# Nanobody designs against a Pseudomonadota nucleotidyltransferase domain-containing protein

Target sequence: MTGMDLTPEQGATLQVLLRRFLPGVTVWAYGSRVKGTARPYSDLDLMVFTTPAQSSLVSELREALDESNLPFLVDVLVWDDLPASFHRNIEEKYAVVQEGNENQR

Starting nanobody, numbered sequentially rather than by an antibody scheme: QVQLVESGGGLVQAEGSLRLSCLVSGDTSLTLSLGWYRQAPGKQREFVARIDVVGNIRYADSVRGRFTISKDNSKKTLYLQMGSLQPEDTAVYYCRLKDFGEYWGQGTQVTVSS

Structure prediction before any mutation:
């Protein structure tokens, strides 16, 4: 699948919401669902590479994920909000859920 | 190693209050979130509340407005202030620390009588 231990239906739900609220934003998954240690009700951990200007979109995404039919908690963290000490651990094992725009350089 | 020890559970009448504590020890430098889950007899463990590494708080719909999660970093303690308790809140309450793995306490029983 995409290396996130999700059903095809769950993956499709996630993709629809990410395209709707964070179009063109890089999104990674990490944690137990990427490491293969997840249970059916384990959290889905997402990392979004948004700017501060996009903070309301992240809030709306969180709300939409809460209202979805996904049977587990989806935690969304913003890359730039994390202390730098956390970045290396996430970079060691992640899956790309959505590719960001190439023209954001 | 991380260890989590819950306390503060007990028997309380409906509409009453309890404050749960979770003492956290060990290496917590990569903690992504701290939270509370609960499990009633014959049911699956369910989310109650959590605080993430950047300070965002989330509650389950069933407890929003009645429960308050907080932490005291100097005492390495996570709290759950539970108010307006109902019999449906009866469960074992578990403290959870999530880093890039996860840790659970042994749980504390909360029983709400009608």
């Amino acid at each position: 699948m995409t290396g996130m231990d999700l059903t095809p239906e769950q993956g499709a739900t996630l993709q629809v919401l990410l395209r709707r609220f964070l179009p063109g934003v890089t999104v990674w998954a990490y944690g137990s669902r990427v490491k293969g240690t997840a249970r059916p009700y384990s959290d889905l951990d997402l990392m979004v590479f948004t700017t501060p200007a996009q903070s309301s979109l992240v809030s709306e995404l969180r709300e939409a994920l809460d209202e979805s039919n996904l049977p587990f908690l989806v935690d969304v963290l913003v890359w730039d909000d994390l202390p730098a000490s956390f970045h290396r651990n996430i970079e060691e094992k992640y899956a790309v859920v959505q590719e960001g725009n190439e023209n954001q350089r | 190693q991380v260890q989590l020890v819950e306390s503060g559970g007990g028997l309380v009448q409906a509409e009453g209050s309890l404050r749960l504590s979770c003492l956290v020890s060990g290496d917590t430098s990569l903690t992504l979130s701290l939270g509370w889950y609960r499990q009633a007899p014959g049911k699956q463990r369910e989310f109650v509340a959590r605080i993430d590494v950047v300070g965002n708080i989330r509650y389950a719909d069933s407890v929003r407005g009645r429960f308050t999660i907080s932490k005291d970093n100097s005492k390495k303690t996570l709290y759950l202030q539970m108010g307006s308790l109902q019999p449906e809140d009866t469960a074992v309450y578990y403290c959870r620390l999530k880093d890039f793995g996860e840790y659970w306490g042994q749980g504390t029983q909360v029983t709400v009588s009608s």

All structures and outcomes described here come from computational prediction, and none was measured.

## The CDR2 edge and the surface around target F86

The first design made the substitution V54D in CDR2, where the valine had rested against target D81. It ranked worse than the parent, the best design so far. The new aspartate sat close to D81, and binder D52 lost contact with target L77. Repulsion between the carboxylates was a likely cause.

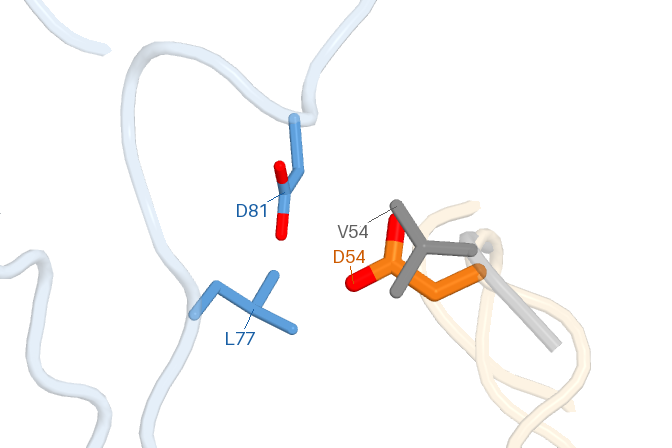
V54D beside target L77 and D81, with the old side chain in gray, the new one in orange and target residues in blue. Here and below, any dashes link polar atoms that lie close in one sampled model; only those that persist from model to model count as bonds in the text.

F100L changed a CDR3 residue that lay against target F86, N89 and I90 and hydrogen-bonded through its backbone to target K35. The substitution was predicted to destabilize the complex. Leucine kept the hydrogen bond and the N89 contact but lost F86 and I90, while binder L30 also left F86. The shorter, branched side chain probably could not span this surface.

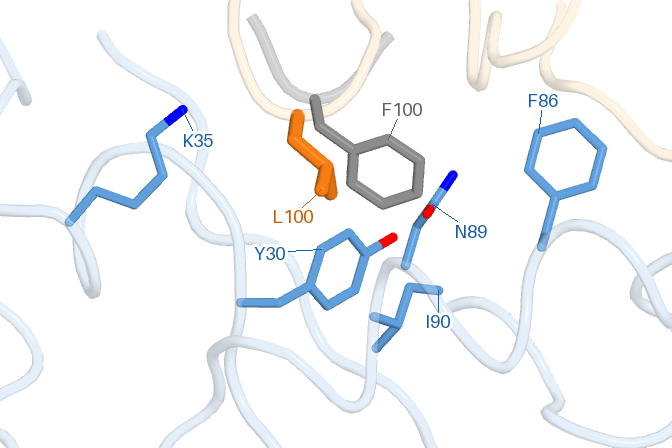
F100L with target Y30, K35, F86, N89 and I90.

In CDR1, L32E replaced a leucine that touched target F86, and the design was expected to be a weaker binder. The glutamate found no stable partner. Binder T31 and R50 gained contacts with target F86 and L73, respectively, but binder L30, D52 and V54 lost theirs with F86, L77 and D81. A carboxylate was probably a poor replacement for a hydrocarbon against the aromatic ring.

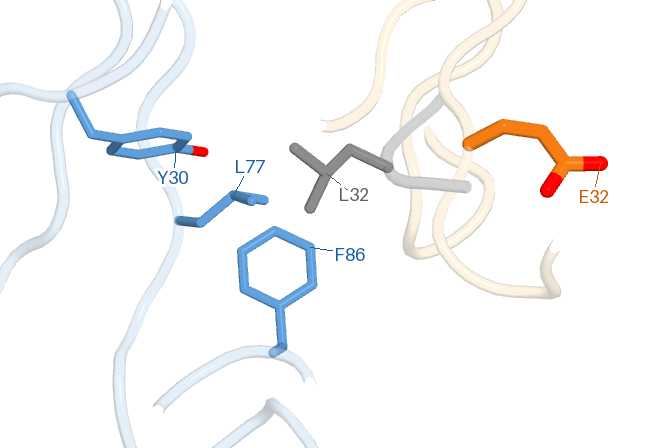
L32E with target Y30, L77 and F86.

## The aspartate cluster and the surface around target L77

Binder K98, in CDR3, formed salt bridges with target D43, D45 and D75. With K98R, the design ranked about level with the parent and was not carried forward. Arginine made the same salt bridges, suggesting that either long, positive side chain could serve this acidic cluster.

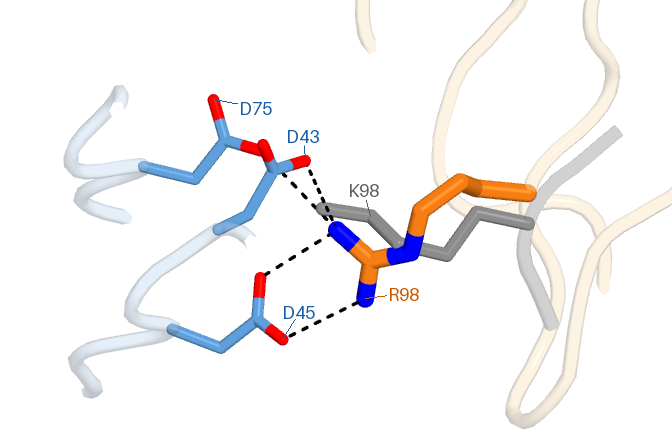
K98R with target D43, D45 and D75.

D52G removed a CDR2 side chain that had leaned against target L77. This design ranked worse. Glycine made no lasting contact, and binder L30 came away from target F86. The loss of packing probably mattered, and glycine may also have loosened the loop.

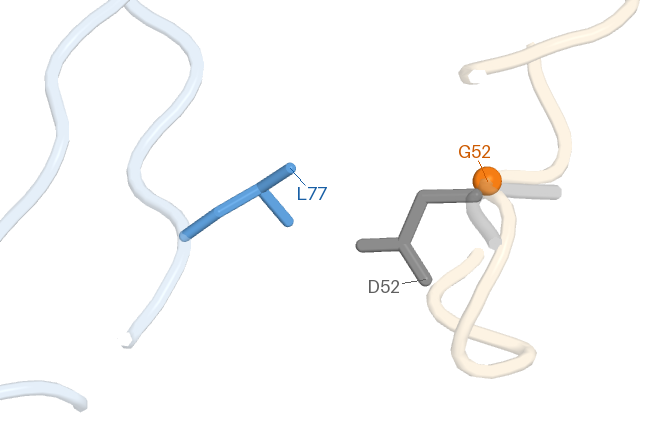
D52G next to target L77.

V54R put a positive charge in place of the valine touching target D81. The result was expected to be a weaker binder. Arginine only grazed D81, forming no salt bridge, and binder D52 and V53 lost target L77 and F86, respectively. Since both charges had fared poorly here, the fit of a compact nonpolar residue seemed more important than charge pairing.

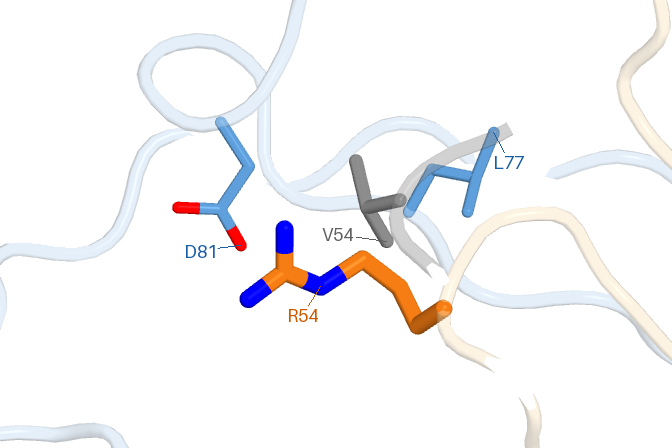
V54R with target L77 and D81.

Next, D52H exchanged the aspartate beside target L77 for histidine, a change predicted to destabilize the complex. The ring lay against both L77 and target D75 and hydrogen-bonded to D75. These added contacts did not explain the decline, although a rigid ring may have been awkward to accommodate.

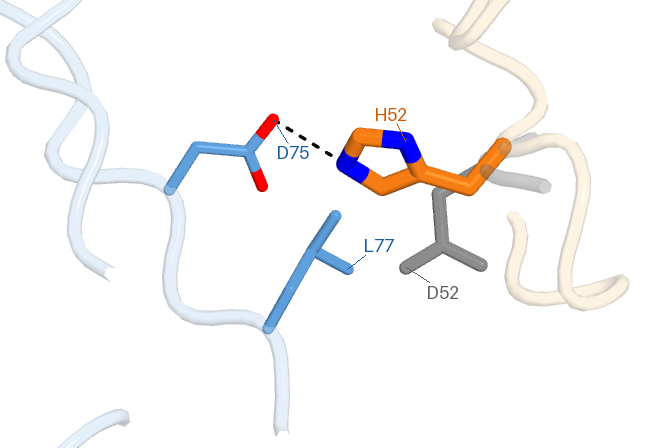
D52H with target D75 and L77.

D52F placed a larger, nonpolar ring at the same contact with target L77. It ranked below the parent. Phenylalanine touched target D75 and L77, and binder R50 gained a salt bridge to target D43, but binder V53 lost target F86. Together with histidine, this suggested that a flat ring was the wrong shape for the site.

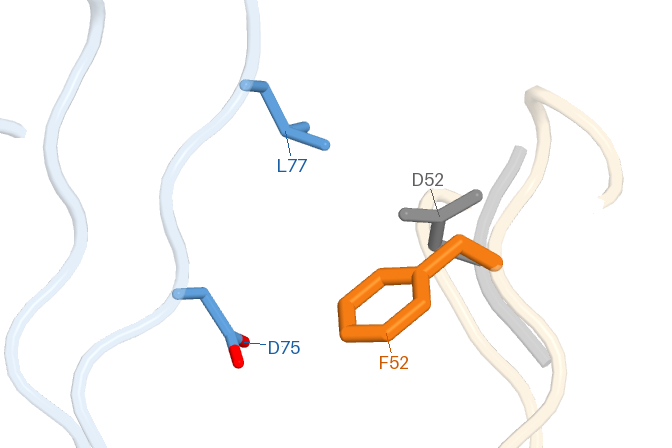
D52F with target D75 and L77.

K98M swapped the lysine that bridged target D43, D45 and D75 for a neutral chain of similar length. The design ranked far worse, and the prediction could not place the binder reliably, so no new contacts could be read. Because arginine had been tolerated, the positive charge was probably the essential feature.

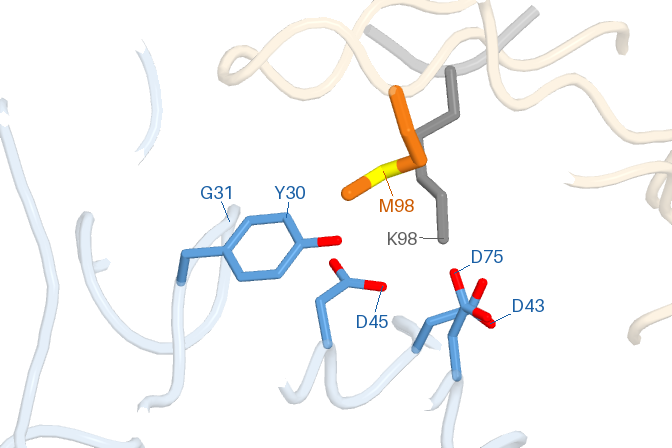
K98M with target Y30, G31, D43, D45 and D75.

## The CDR1 and CDR2 faces

V53S altered a CDR2 valine that sat against target F86. It was predicted to destabilize the complex severely. Serine held no consistent contact, and its neighbors D52 and V54 lost target L77 and D81. The valine had probably supplied nonpolar packing that seated this whole stretch of the loop.

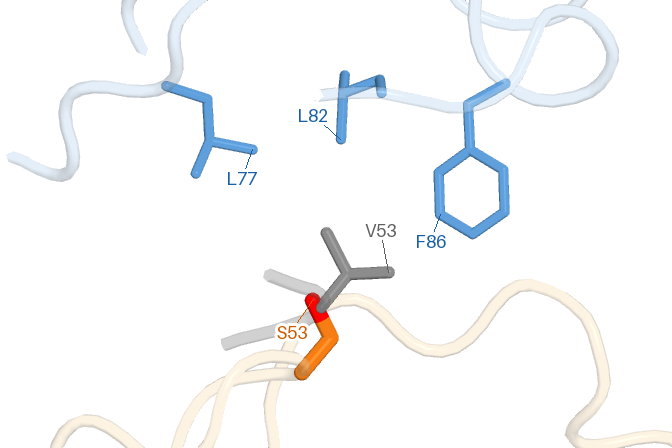
V53S with target L77, L82 and F86.

Binder T31, in CDR1, only brushed target F86. The T31Y design was expected to be a much weaker binder. Tyrosine made equally marginal contact, while binder F100 lost its hold on F86. The bulky ring may have disturbed the arrangement of the loops around that residue while adding little of its own.

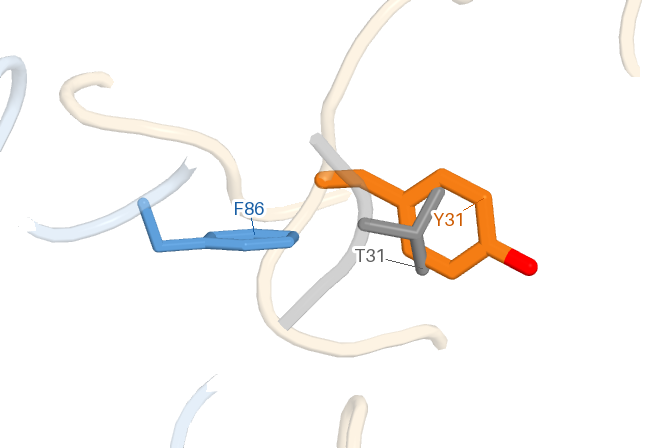
T31Y near target F86.

R50H replaced the CDR2 arginine that formed a salt bridge with target D75, and it ranked worse. Histidine settled against target L73 instead. Binder L30 and L32 lost target F86, binder V54 lost target D81, and framework R45 came close to the like charge of target R39. Shorter and mostly neutral, histidine probably could not anchor the binder at D75.

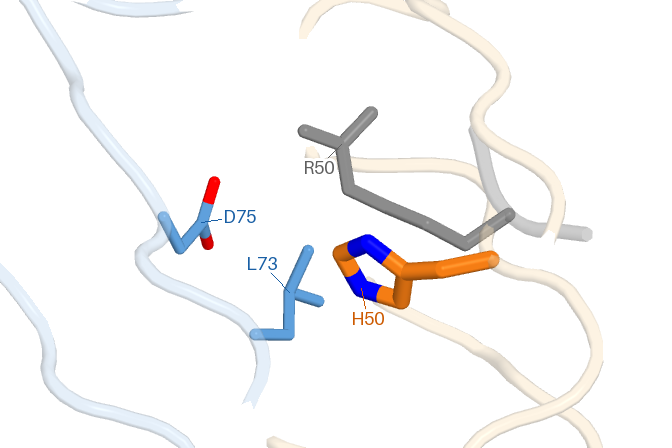
R50H with target L73 and D75.

V54P introduced proline where valine had met target D81. A weaker binder was predicted. Proline had no persistent target contact, and binder V53 lost target F86. Although compact and nonpolar, proline restricts the backbone, so the position seemed to need valine's conformational freedom as well as its side chain.

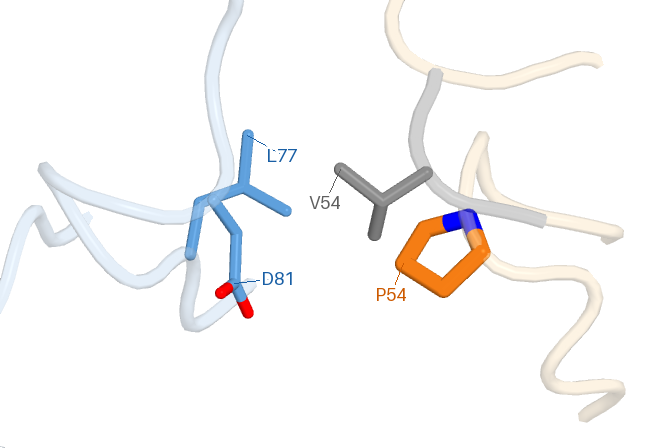
V54P with target L77 and D81.

## The rim of target F86

F100M put methionine in place of the ring that touched target F86, N89 and I90. Predicted stability was essentially unchanged, and the parent was kept. Methionine preserved the backbone hydrogen bond to target K35 and the contacts with N89 and I90, and it traded F86 for target Y30. The contrast with leucine suggested that reach across this surface mattered more than aromaticity.

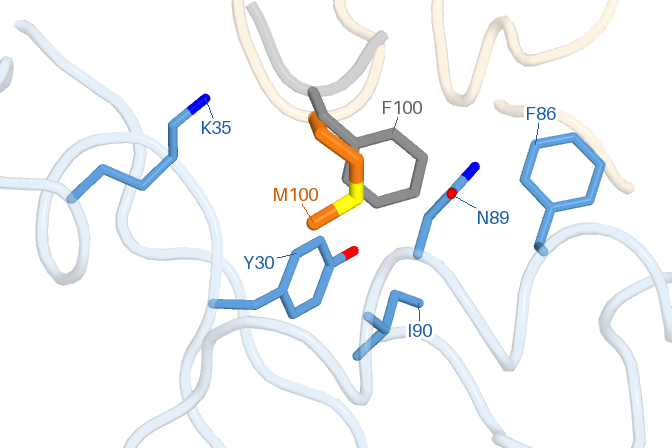
F100M with target Y30, K35, F86, N89 and I90.

T31V replaced the hydroxyl with a methyl group on the threonine that skimmed target F86. The design ranked better and became the new parent. Valine's contact with F86 was just as faint, so direct packing did not explain the gain. Unlike tyrosine, it kept the small, beta-branched shape, and its greater hydrophobicity may have helped to organize CDR1.

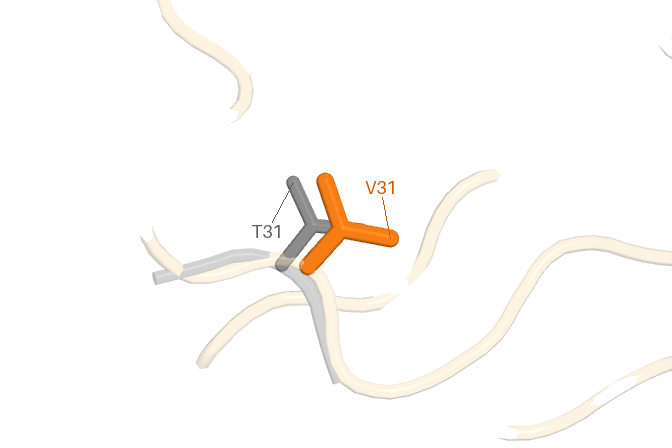
T31V, with no target residue near enough to be drawn.

## CDR2 along the target strand from V74 to L77

On the parent carrying V31, D52N neutralized the aspartate that touched target L77. It was predicted to destabilize the complex. Asparagine lost L77 and only just reached target D75. Framework Y37 gained a hydrogen bond to target D43, framework R45 met target Y41, and binder V53 met L77. However, binder V54 left target D81, and binder R58 lost a hydrogen bond to the backbone of target V74. Removing the charge was apparently not enough when the replacement remained polar and packed poorly.

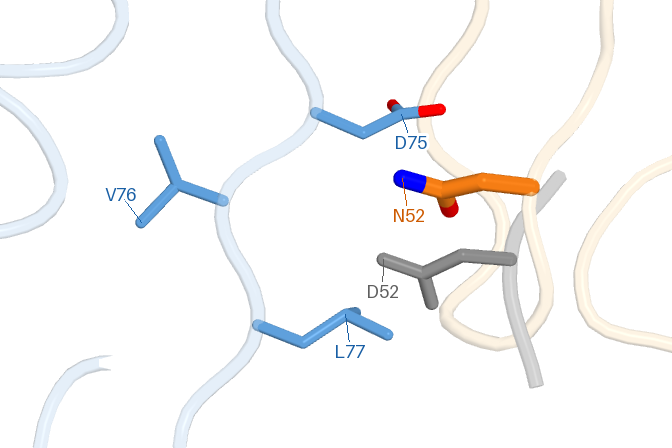
D52N with target D75, V76 and L77.

V53L enlarged the valine lying against target F86, and the design ranked worse than the parent. Leucine reached target L77, L82 and F86. Binder Y37 hydrogen-bonded to target D43, and binder R45 and K98 gained packing against target Y41 and D45. Binder D52 and V54, though, lost target L77 and D81, just as they had with serine. The larger side chain may have gained its contacts by displacing its neighbors.

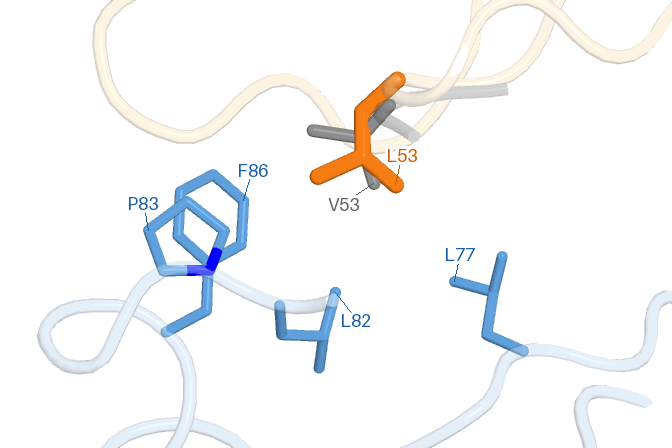
V53L with target L77, L82, P83 and F86.

D52L replaced the aspartate against target L77 with a nonpolar residue of similar shape. This substitution was predicted to stabilize the complex and was carried forward. Leucine lay against target D75 and L77, while binder L30, V54 and N56 gained contacts with target S85, L77 and R62, respectively. Binder V53 gave up target F86, V54 gave up D81, and R58 lost its hydrogen bond to the V74 backbone. Leucine probably succeeded by removing a negative charge near D75 while also supplying aliphatic packing, a combination that glycine, asparagine and the rings had not offered.

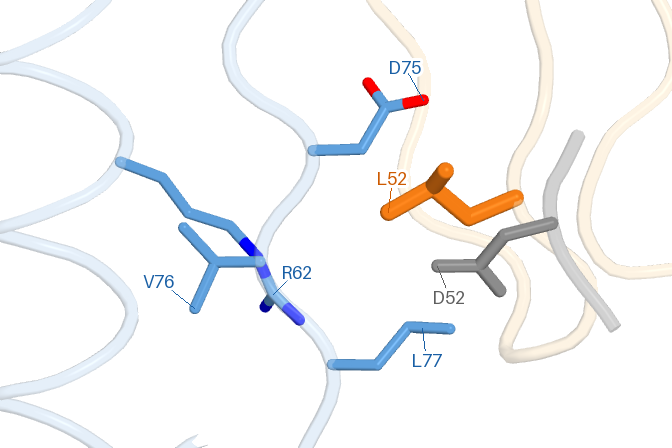
D52L with target R62, D75, V76 and L77.

## The interface as a whole

The best design combined T31V and D52L. It ranked far better than the starting nanobody, and its interface was predicted with confidence.

Final sequence: QVQLVESGGGLVQAEGSLRLSCLVSGDTSLVLSLGWYRQAPGKQREFVARILVVGNIRYADSVRGRFTISKDNSKKTLYLQMGSLQPEDTAVYYCRLKDFGEYWGQGTQVTVSS

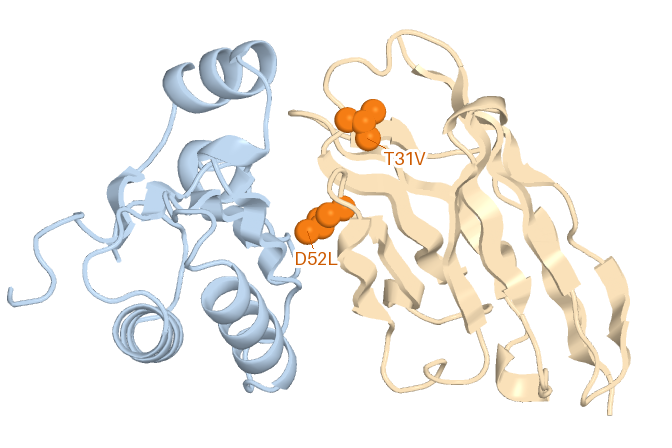
The final complex, with the target in pale blue, the binder in pale orange and the side chains that differ from the start as orange spheres.

The predictions favor long, positive side chains facing the target's aspartates. Binder position 98 needs lysine or arginine for target D43, D45 and D75, and R50 is worth keeping for D75. Binder R96 pairs with target D43, while R58 pairs with D66 and framework F47 rests against L73, though these positions were never varied.

Around target F86, the predictions favor nonpolar residues: leucines at binder positions 30 (not varied) and 32, and phenylalanine or methionine at 100, long enough to reach target I90. Position 31 did best with a small valine. Over target L77, the preferred CDR2 surface is aliphatic and closely sized, with leucine at 52 and valines at 53 and 54.

The predictions argue most strongly against losing the charge at binder position 98, or placing serine at 53 or a bulky ring at 31. They also disfavor a negative charge at 32, histidine at 50, glycine, asparagine or rings at 52, leucine at 53 or 100, and charged residues or proline at 54. Additional contacts were a poor guide on their own, as several designs gained them and still ranked worse.